# What a STAS/SEC14 Domain Asks of a Helical Minibinder

The target is a STAS/SEC14 domain-containing protein from Chloroflexota.

Target sequence: MGCEISWYIPGRVVKAEFSGDINLQEAEAASELATQFIQSGEPPLVHLLADATKLERFPTNLNLLNRSASKHLWQPKLGWTIVISTNSTTRFISGIITQVARVRFRMFPTYSEGLNFLADQDSTLRDIIANMSTVATE

Starting binder, 94 residues: SEEKEAEIEIVLIKIMEALDKFDEAMESAEDGGPEKYKELKDLLKGLKKLFKQYFKLLKDSDDPFDDFEEWKKDFEEFVKYREKYIEELEEEAN

Folding the sequences together gives this model.
């Protein structure tokens, strides 16, 4: 599957990792699974980390994508959506999709910058994120 | 305001529609003739008008985001790359 959903920080941050060309069916399945993760996470908010660094192409029908593969963006427990990408097309289109859903979101070129932002916005994650950075550099 | 937010949503939906039309037209760009190249240019021109409208609405919104200039740059690069591609197709057809 061109999209993998997993816990980045158990119960607190869901990671969606995209690669290659994503079709509508894959996006729908990913949205449904991400919804399940968010619903099962710890209150008050579960954040989403969307790694689009390996994403090459969005589904061909953005209107249909918005209507059928955005369920996770409407979850009340969803906190921040952090998009990781350096590609301007990916960033532009991702911004359009997330803006339509009116969710809290920011885009960054690296995990480090995205996680630092998240730690600033949710202080309960500050120590957890700091420890992850120390381990990851090894 | 609610009225301004609704206008923003409408323009965003129109931008998605314009992107879908452009992507569909691009499917036959390499085998297209002058009419196809004109169609692609017109679609990009329409997209630029919509994005200008969107930026104006966003500037007036209660919640302008810190990434405004960076997102504007992302859009400008998106359009520039496609305009250049269309120009190259026209030159090869001559």
């Amino acid at each position: 599957m061109g999209c993998e959903i997993s816990w980045y920080i158990p119960g607190r941050v869901v990671k969606a990792e995209f690669s290659g060309d994503i079709n509508l069916q894959e996006a729908e399945a990913a949205s449904e699974l991400a919804t399940q993760f968010i619903q099962s996470g710890e209150p008050p908010l579960v954040h989403l980390l969307a790694d689009a660094t390996k994403l090459e192409r969005f589904p061909t029908n953005l209107n249909l994508l918005n209507r059928s593969a955005s369920k996770h963006l409407w979850q009340p427990k969803l906190g921040w959506t952090i998009v990781i990408s350096t590609n301007s097309t990916t960033r532009f289109i991702s911004g359009i999709i997330t803006q339509v859903a009116r969710v809290r979101f920011r885009m960054f070129p690296t995990y480090s910058e995205g996680l630092n932002f998240l730690a600033d916005q949710d202080s309960t994650l500050r120590d957890i994120i700091a420890n992850m950075s120390t381990v990851a550099t090894e | 305001s609610e009225e301004k937010e609704a206008e923003i949503e409408i323009v965003l939906i129109k931008i998605m529609e314009a992107l879908d039309k452009f992507d569909e037209a691009m499917e036959s760009a390499e085998d297209g003739g002058p009419e196809k190249y004109k169609e692609l240019k017109d679609l990009l021109k329409g997209l630029k008008k919509l994005f200008k409208q969107y930026f104006k609405l966003l500037k007036d919104s209660d919640d302008p985001f810190d990434d405004f200039e960076e997102w504007k740059k992302d859009f400008e690069e998106f359009v520039k790359y496609r305009e250049k591609y269309i120009e190259e197709l026209e030159e090869e057809a001559n």

The structures and binding outcomes described here are all computed from predicted interfaces; none has been measured.

## Helices 1 and 3 across Leu62 and Phe92

The first candidate makes two swaps in the starting design, D20S on helix 1 and W71F on helix 3. Together they leave the binder's predicted hold on the target much looser than in the working design, meaning the best design so far, so the starting design stays. In that design, the binder's Asp20 packs on the target's Asn61 and Leu62, and its side chain hydrogen-bonds to the backbone of Leu62 and Asn63. The binder's Trp71 lies over the target's Phe92, Gly95, Ile96 and Gln99. With both swaps the model no longer settles on a reliable placement, so there are no new contacts to compare. Serine is shorter than aspartate and uncharged, and phenylalanine is smaller than tryptophan, so both sites probably lose some grip, but the pair cannot be separated.

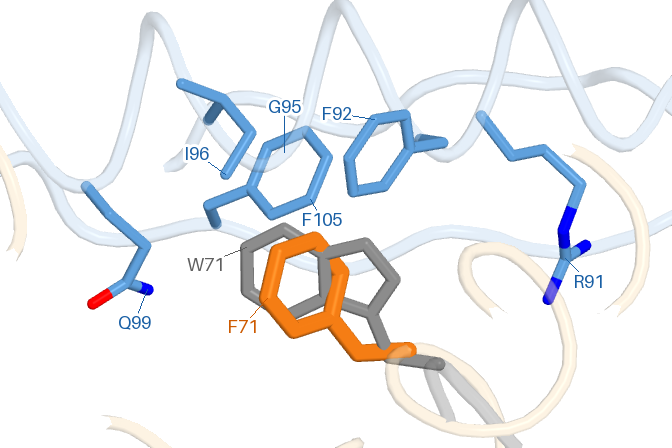
Close-up of W71F near the target's Phe92, Gly95, Ile96 and Gln99, with the old side chain in gray, the new one in orange and the target's residues in blue. Each close-up shows one of several predicted models, with close polar atoms joined by dashes; the text goes by what most predictions agree on, which may be fewer bonds.

The next candidate pairs F65M, in the loop before helix 3, with E70F at the start of that helix. The double mutation is predicted to compromise affinity for the target severely, and it is set aside. The binder's Phe65 has only a glancing contact with the target's Gln99, while Glu70 packs on the target's Arg91 and forms a salt bridge with it. Again the modelled complex has no dependable arrangement. A likely contributor is E70F, since a neutral phenylalanine cannot pair with arginine's positive charge, though F65M may share the blame.

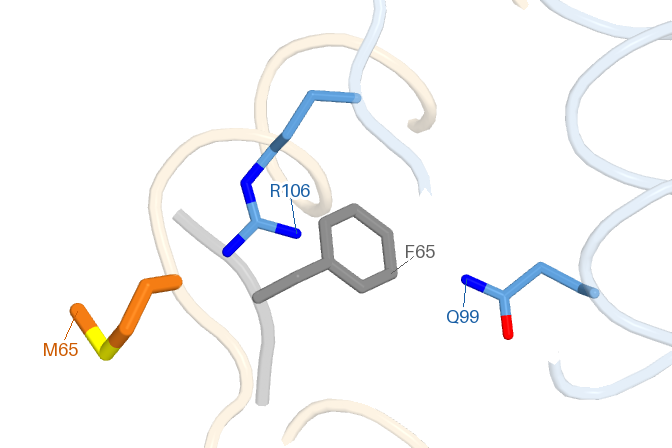
Close-up of F65M, laid onto the earlier design's pose, beside the target's Gln99 and Arg106.

Helix 1 is edited twice in the next candidate, with D20S and D23A. With the working design as the point of comparison, the predicted binding outcome is a heavy loss, and neither swap is kept. Asp20 again gives up its place at the target's Leu62 and Asn63. The binder's Asp23, one helical turn along, only brushes the target's Thr60 beforehand. No trustworthy pose remains to show what the new residues do. Because Asp23 starts with so little contact, the loss of Asp20's charged, hydrogen-bonding side chain seems the likelier cause, but that is an inference.

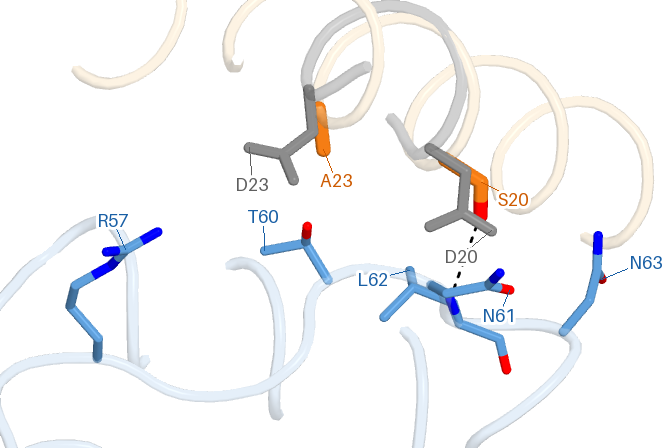
Close-up of D20S and D23A near the target's Thr60, Asn61, Leu62 and Asn63.

Another candidate combines L19Q on helix 1 with R82E on helix 3. The pair is predicted to destabilize the complex with the target strongly, and the starting design still stands. The binder's Leu19 packs on the target's Leu62 and Phe92, a greasy patch, while Arg82 lies at the edge of the site with a faint touch on Thr89. The model again finds no settled pose. Glutamine is polar and probably suits the Leu62 and Phe92 surface less well than leucine; the charge reversal at position 82 may also matter.

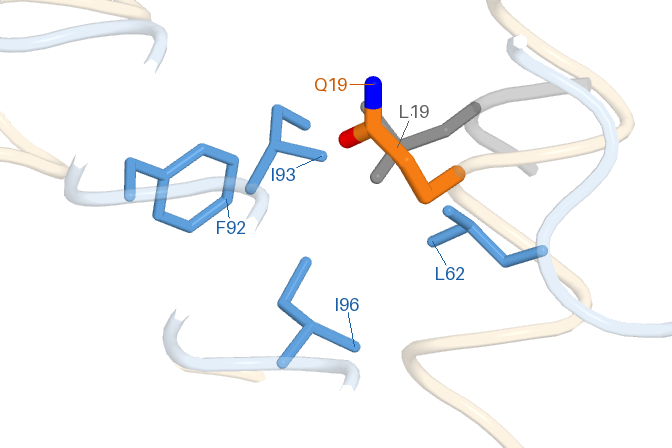
Close-up of L19Q near the target's Leu62, Phe92, Ile93 and Ile96.

## The loop beside Arg106 and the upper face of helix 1

The next candidate carries E9Y on helix 1 and D66V in the loop before helix 3. For engagement of the target, the predicted outcome is an improvement, so both swaps join the working design. The binder's Glu9 has no lasting contact beforehand; Tyr9 packs on the target's Val100. Asp66 only grazes the target's Arg106, whereas Val66 packs on Gln99. Elsewhere, the binder's Asp23 now packs on Thr60, while Glu77 loses its hydrogen bond to Ser88. The gain plausibly comes from extra nonpolar surface at two places that had contributed little, but the two swaps are not tested apart.

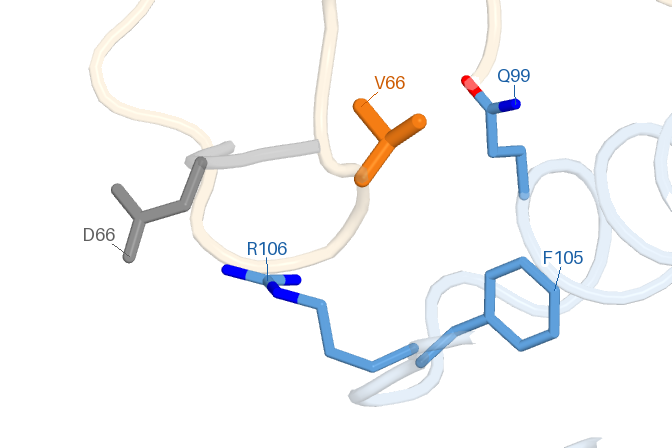
Close-up of D66V, with the old binder laid onto the new pose, near the target's Gln99, Phe105 and Arg106.

Position 19 comes up again, this time as L19Y, together with Y81D on helix 3. In the presence of both, predicted binding to the target appears enhanced, and they are carried forward. Tyr19 keeps leucine's packing on the target's Leu62 and Phe92 and adds Ile93. Asp81 merely skims Ser88, where Tyr81 had no steady contact. Asp23 also gains a hydrogen bond to Thr60, and the backbone of the binder's Phe65 pairs with that of the target's Phe105. A larger, aromatic side chain probably covers this hydrophobic patch better, which also fits the poor showing of polar L19Q, although Y81D is present here too.

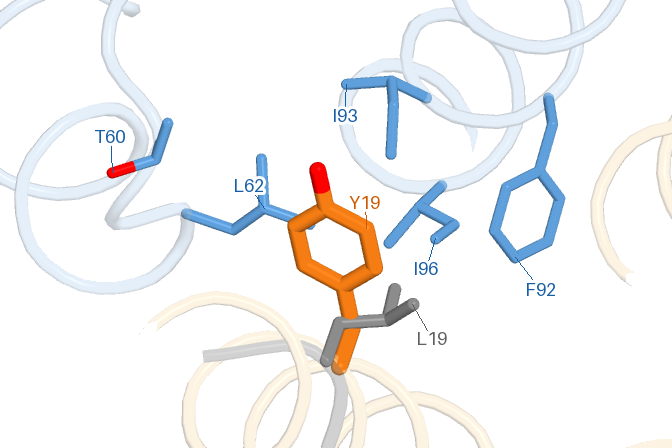
Close-up of L19Y near the target's Leu62, Phe92 and Ile93.

The next two swaps are F65N in the loop and F75Y on helix 3. They leave the binder's predicted hold on the target tighter than in the working design, and both are kept. Before the change, the binder's Phe65 packs on the target's Arg102, Val103 and Arg104, and its backbone bonds to Phe105 and Arg106. Asn65 keeps both backbone hydrogen bonds but packs only on Val103. Tyr75 still packs on Phe92, as phenylalanine did. Contacts are also lost elsewhere: Met16 leaves Ile96 and Phe78 leaves Thr89. The contact list therefore doesn't explain the gain; at most, polar asparagine may be more at ease than phenylalanine beside the two arginines.

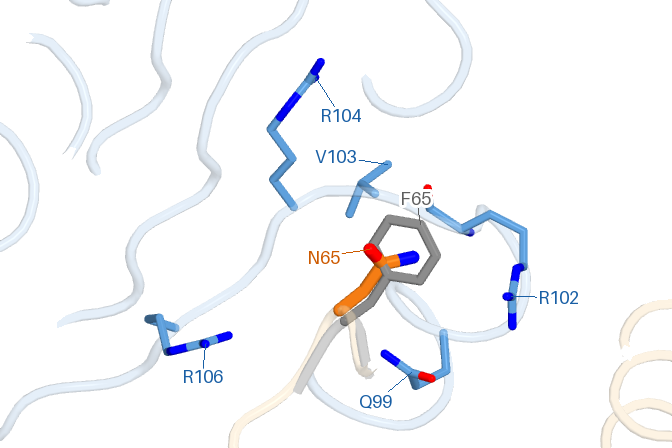
Close-up of F65N near the target's Arg102, Val103, Arg104 and Arg106.

On helix 1, the next candidate makes I15L and E17S. The double mutation is predicted to spare affinity for the target, coming out about level with the working design, which is retained without it. In that design the binder's Ile15 has no steady contact, nor does Leu15 after it. Residue 17 barely reaches the target's Asn63 as either glutamate or serine. Further away, Tyr54 picks up packing on Gln99 while Phe51 lets go of Ile96. A near-neutral result fits two positions that do little at the interface.

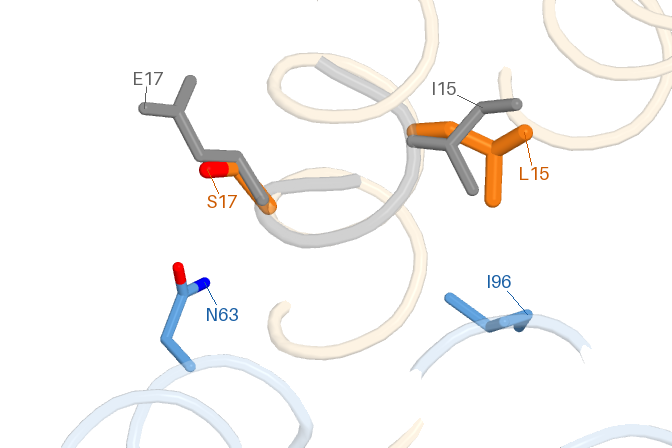
Close-up of I15L and E17S near the target's Asn63 and Ile96.

## Asp20 and the backbone at Leu62 and Asn63

D20S and W71F return as a pair, now on the improved working design. The predicted binding outcome is a large loss, so the working design is unchanged. This time there is a pose to read. Asp20 packs on the target's Asn61 and Leu62, and hydrogen-bonds to Asn63 and to the backbone of Leu62 and Asn63; Ser20 only skims these residues. Phe71 still packs on the target's Phe92, Gly95 and Ile96, but loses tryptophan's hydrogen bond to the backbone of Phe92. The loop's backbone bond from Asn65 to Phe105 goes as well. Lost hydrogen bonding at both swapped positions is a reasonable explanation, with no way to divide it between them.

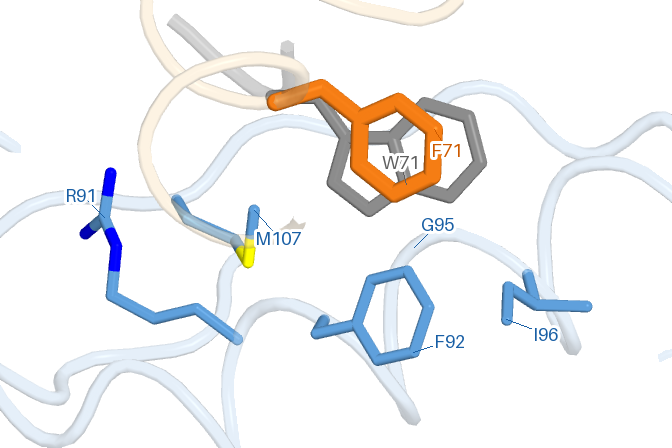
Close-up of W71F in the improved design, near the target's Phe92, Gly95 and Ile96.

Next come E5L and D20E, both on helix 1. Together they are predicted to destabilize the complex with the target by a wide margin, and neither is adopted. Leu5 actually packs on the target's Arg102, which Glu5 hardly reached. Glu20 keeps its packing on Asn61 but loses Leu62 and all of aspartate's hydrogen bonds. Met16 gains Asn63 and Ile96 while losing Asn66, and Asp23 packs on Thr60. Glutamate has the same charge as aspartate but is longer, so the fit at position 20 probably depends on length as well as charge; E5L also removes a negative charge near an arginine.

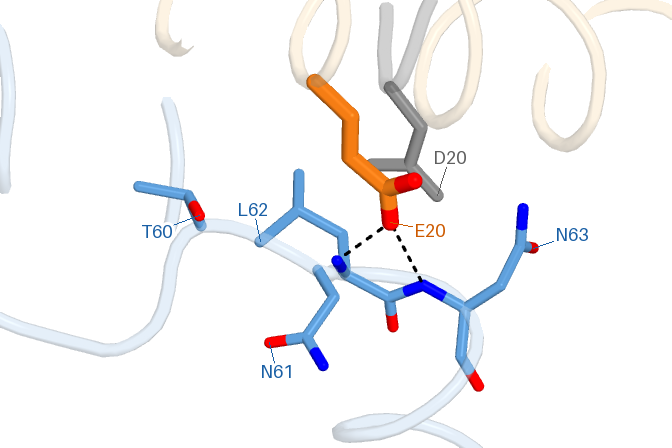
Close-up of D20E near the target's Thr60, Asn61, Leu62 and Asn63.

The following candidate has D20T on helix 1 and D67Y in the loop. For engagement of the target, the predicted outcome is a plain loss, and the working design stays. Thr20 packs on Asn61 and keeps a hydrogen bond to the backbone of Leu62, but not those to Asn63. Tyr67 packs on Phe105 as well as Arg106, where Asp67 had only Arg106. Around it, though, Asn65 loses Val103 and its backbone bond to Phe105, and Val66 loses Gln99. Threonine's partial replacement of aspartate's bonds may be part of the problem, and the disturbed loop may be another.

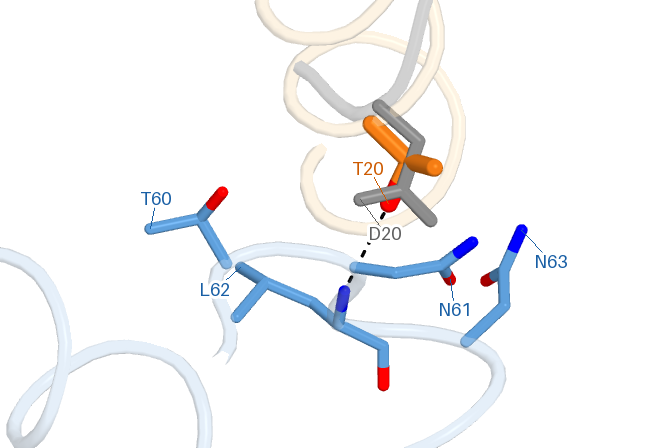
Close-up of D20T near the target's Asn61, Leu62 and Asn63.

## Arg91, Ser88 and the connecting loop

The next candidate combines E17K on helix 1 with D74G on helix 3. With both in place, predicted binding to the target appears diminished, and they are dropped. Lys17, like Glu17, barely touches Asn63. The binder's Asp74 packs on the target's Arg91 and Phe92 and forms a salt bridge with Arg91; Gly74 only brushes Ser88 and Arg91. Met16 gains Ile96, while Glu77 loses Ser88. Glycine has no side chain to pair with the arginine, which is the most direct reading, though E17K also reverses a charge.

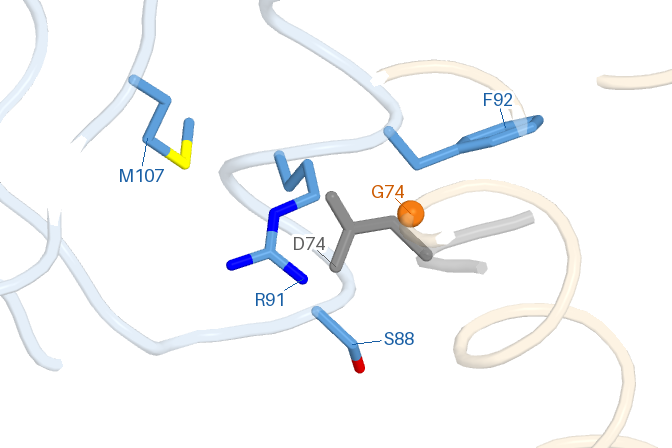
Close-up of D74G near the target's Ser88, Arg91 and Phe92.

F51L on helix 2 and E77D on helix 3 form the next pair. They leave the binder's predicted hold on the target looser than in the working design, which remains in place. Phe51 packs on the target's Phe92 and Ile96; Leu51 keeps only Phe92. Glu77 packs on Ser88, and the shorter Asp77 scarcely reaches it. Phe78 regains Thr89. Smaller side chains at both positions probably cover less of the target, and the blame cannot be assigned to either.

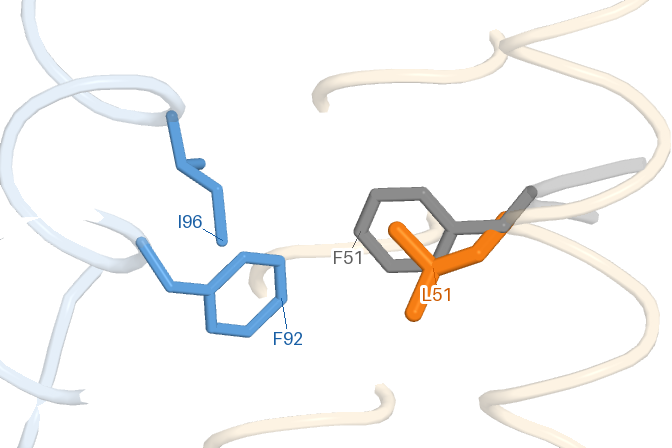
Close-up of F51L near the target's Phe92 and Ile96.

In the loop, the next candidate makes V66Q and D67S. The double mutation is predicted to compromise affinity for the target, so Val66 and Asp67 stay. Val66 packs on Gln99, whereas Gln66 just touches Arg106. Ser67 keeps its packing on Arg106 and adds a hydrogen bond to the backbone of Phe105. Tyr54 gains Gln99 and Trp71 gains Met107, but Asn65 loses Val103 and its backbone bond to Phe105. New contacts evidently do not make up the difference; losing aspartate's negative charge beside Arg106 may count against the pair.

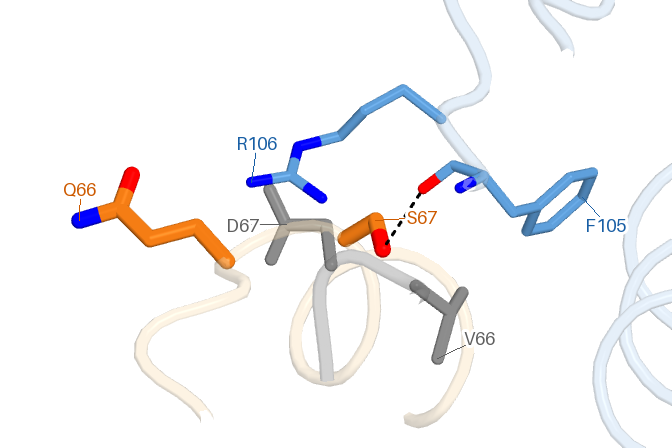
Close-up of V66Q and D67S, with the old binder laid onto the new pose, near the target's Phe105 and Arg106.

## Ser88, Phe92 and Gln99

Three swaps come next: I15L on helix 1, L40A on helix 2 and E77Q on helix 3. With the working design as the point of comparison, the predicted binding outcome is a gain, and all three are carried forward. Positions 15 and 40 have no steady contact before or after. Gln77 packs on Ser88 just as Glu77 did, without the negative charge. Met16 gains Asn63 and Tyr54 gains Gln99, while Phe51 loses Ile96 and Val66 loses Gln99. This mixed exchange doesn't explain the improvement, and no one swap can claim it.

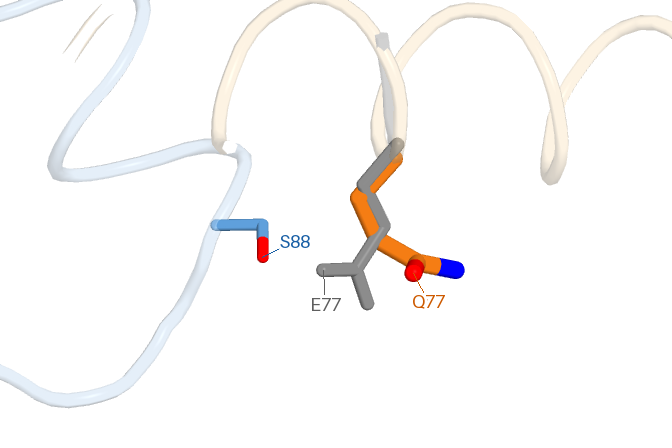
Close-up of E77Q beside the target's Ser88.

Another candidate changes helix 3 in three places: E70D, Y75K and R82I. The set is predicted to destabilize the complex with the target badly, and the working design is kept. Glu70 by now only brushes Arg91, and Asp70 brushes Gln121 instead. Tyr75 packs on Phe92; Lys75 leaves it for packing and a hydrogen bond with Gln99. Arg82 hydrogen-bonds to Thr89, while Ile82 packs on Phe92. Tyr19 also loses Phe92, Tyr54 loses Gln99, and Asn65 loses its backbone bond to Arg106. Replacing an aromatic residue with a charged lysine against Phe92 is a plausible weakness, but three swaps are tangled together.

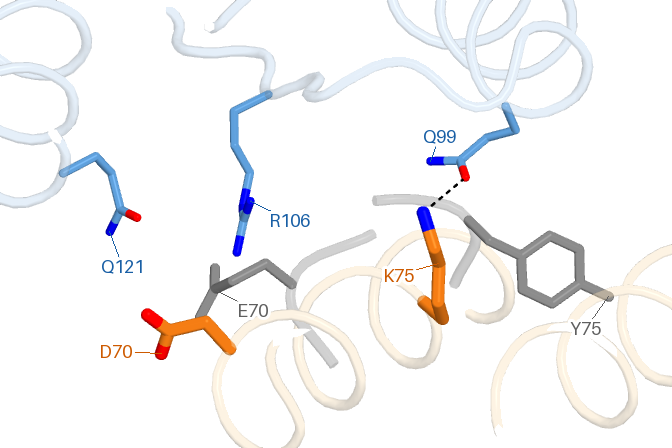
Close-up of E70D and Y75K, with the old binder laid onto the new pose, near the target's Gln99, Arg106 and Gln121.

The best design overall is therefore the one completed by I15L, L40A and E77Q, and it is predicted to bind far better than the starting design. It also carries E9Y, L19Y, F65N, D66V, F75Y and Y81D.

Best design: SEEKEAEIYIVLIKLMEAYDKFDEAMESAEDGGPEKYKEAKDLLKGLKKLFKQYFKLLKDSDDPNVDFEEWKKDYEQFVKDREKYIEELEEEAN

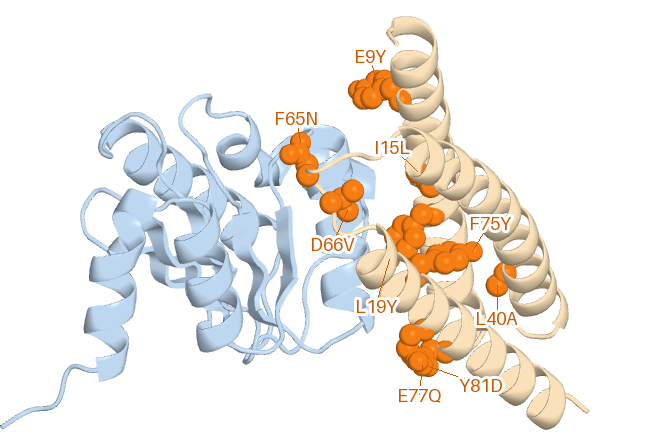
The whole final complex, with the target in pale blue, the binder in pale orange, and the side chains that differ from the start shown as orange spheres.

## What this target wants from a binder

The predictions favor a binder that covers the target's Leu62, Phe92 and Ile93 with nonpolar and aromatic side chains. Position 19 prefers tyrosine to leucine, and glutamine fares badly there, each time alongside another swap. Position 75 does well with an aromatic residue against Phe92, and lysine there belongs to a losing set. Phe51 and Trp71 are best left alone, though their replacements are never tested singly.

Asp20 is the most consistent lesson. Serine, threonine and glutamate all appear only in losing candidates, whatever accompanies them. An aspartate that hydrogen-bonds around Leu62 and Asn63 looks hard to replace.

Near the target's arginines, keep the acids that face them: Asp74 for Arg91 and Asp67 for Arg106. The evidence is suggestive, since each was changed only with a partner. Acid is not a rule for the whole region, because D66V sits in a winning pair beside Arg106.

In the loop, asparagine at 65 is favored, with its backbone bonds to Phe105 and Arg106 intact. Several losing candidates break one of them, although others lose while keeping both. At Ser88, glutamine or glutamate at position 77 keeps contact that aspartate largely gives up. Arg82, which reaches Thr89, is also worth keeping, as both of its replacements sit in heavily losing sets.

Avoid polar swaps on the Leu62 and Phe92 patch, and avoid trimming side chains that already fill their place. Above all, don't judge a design by its number of contacts: some candidates gain contacts and are predicted to bind worse, and one loses several and is predicted to bind better.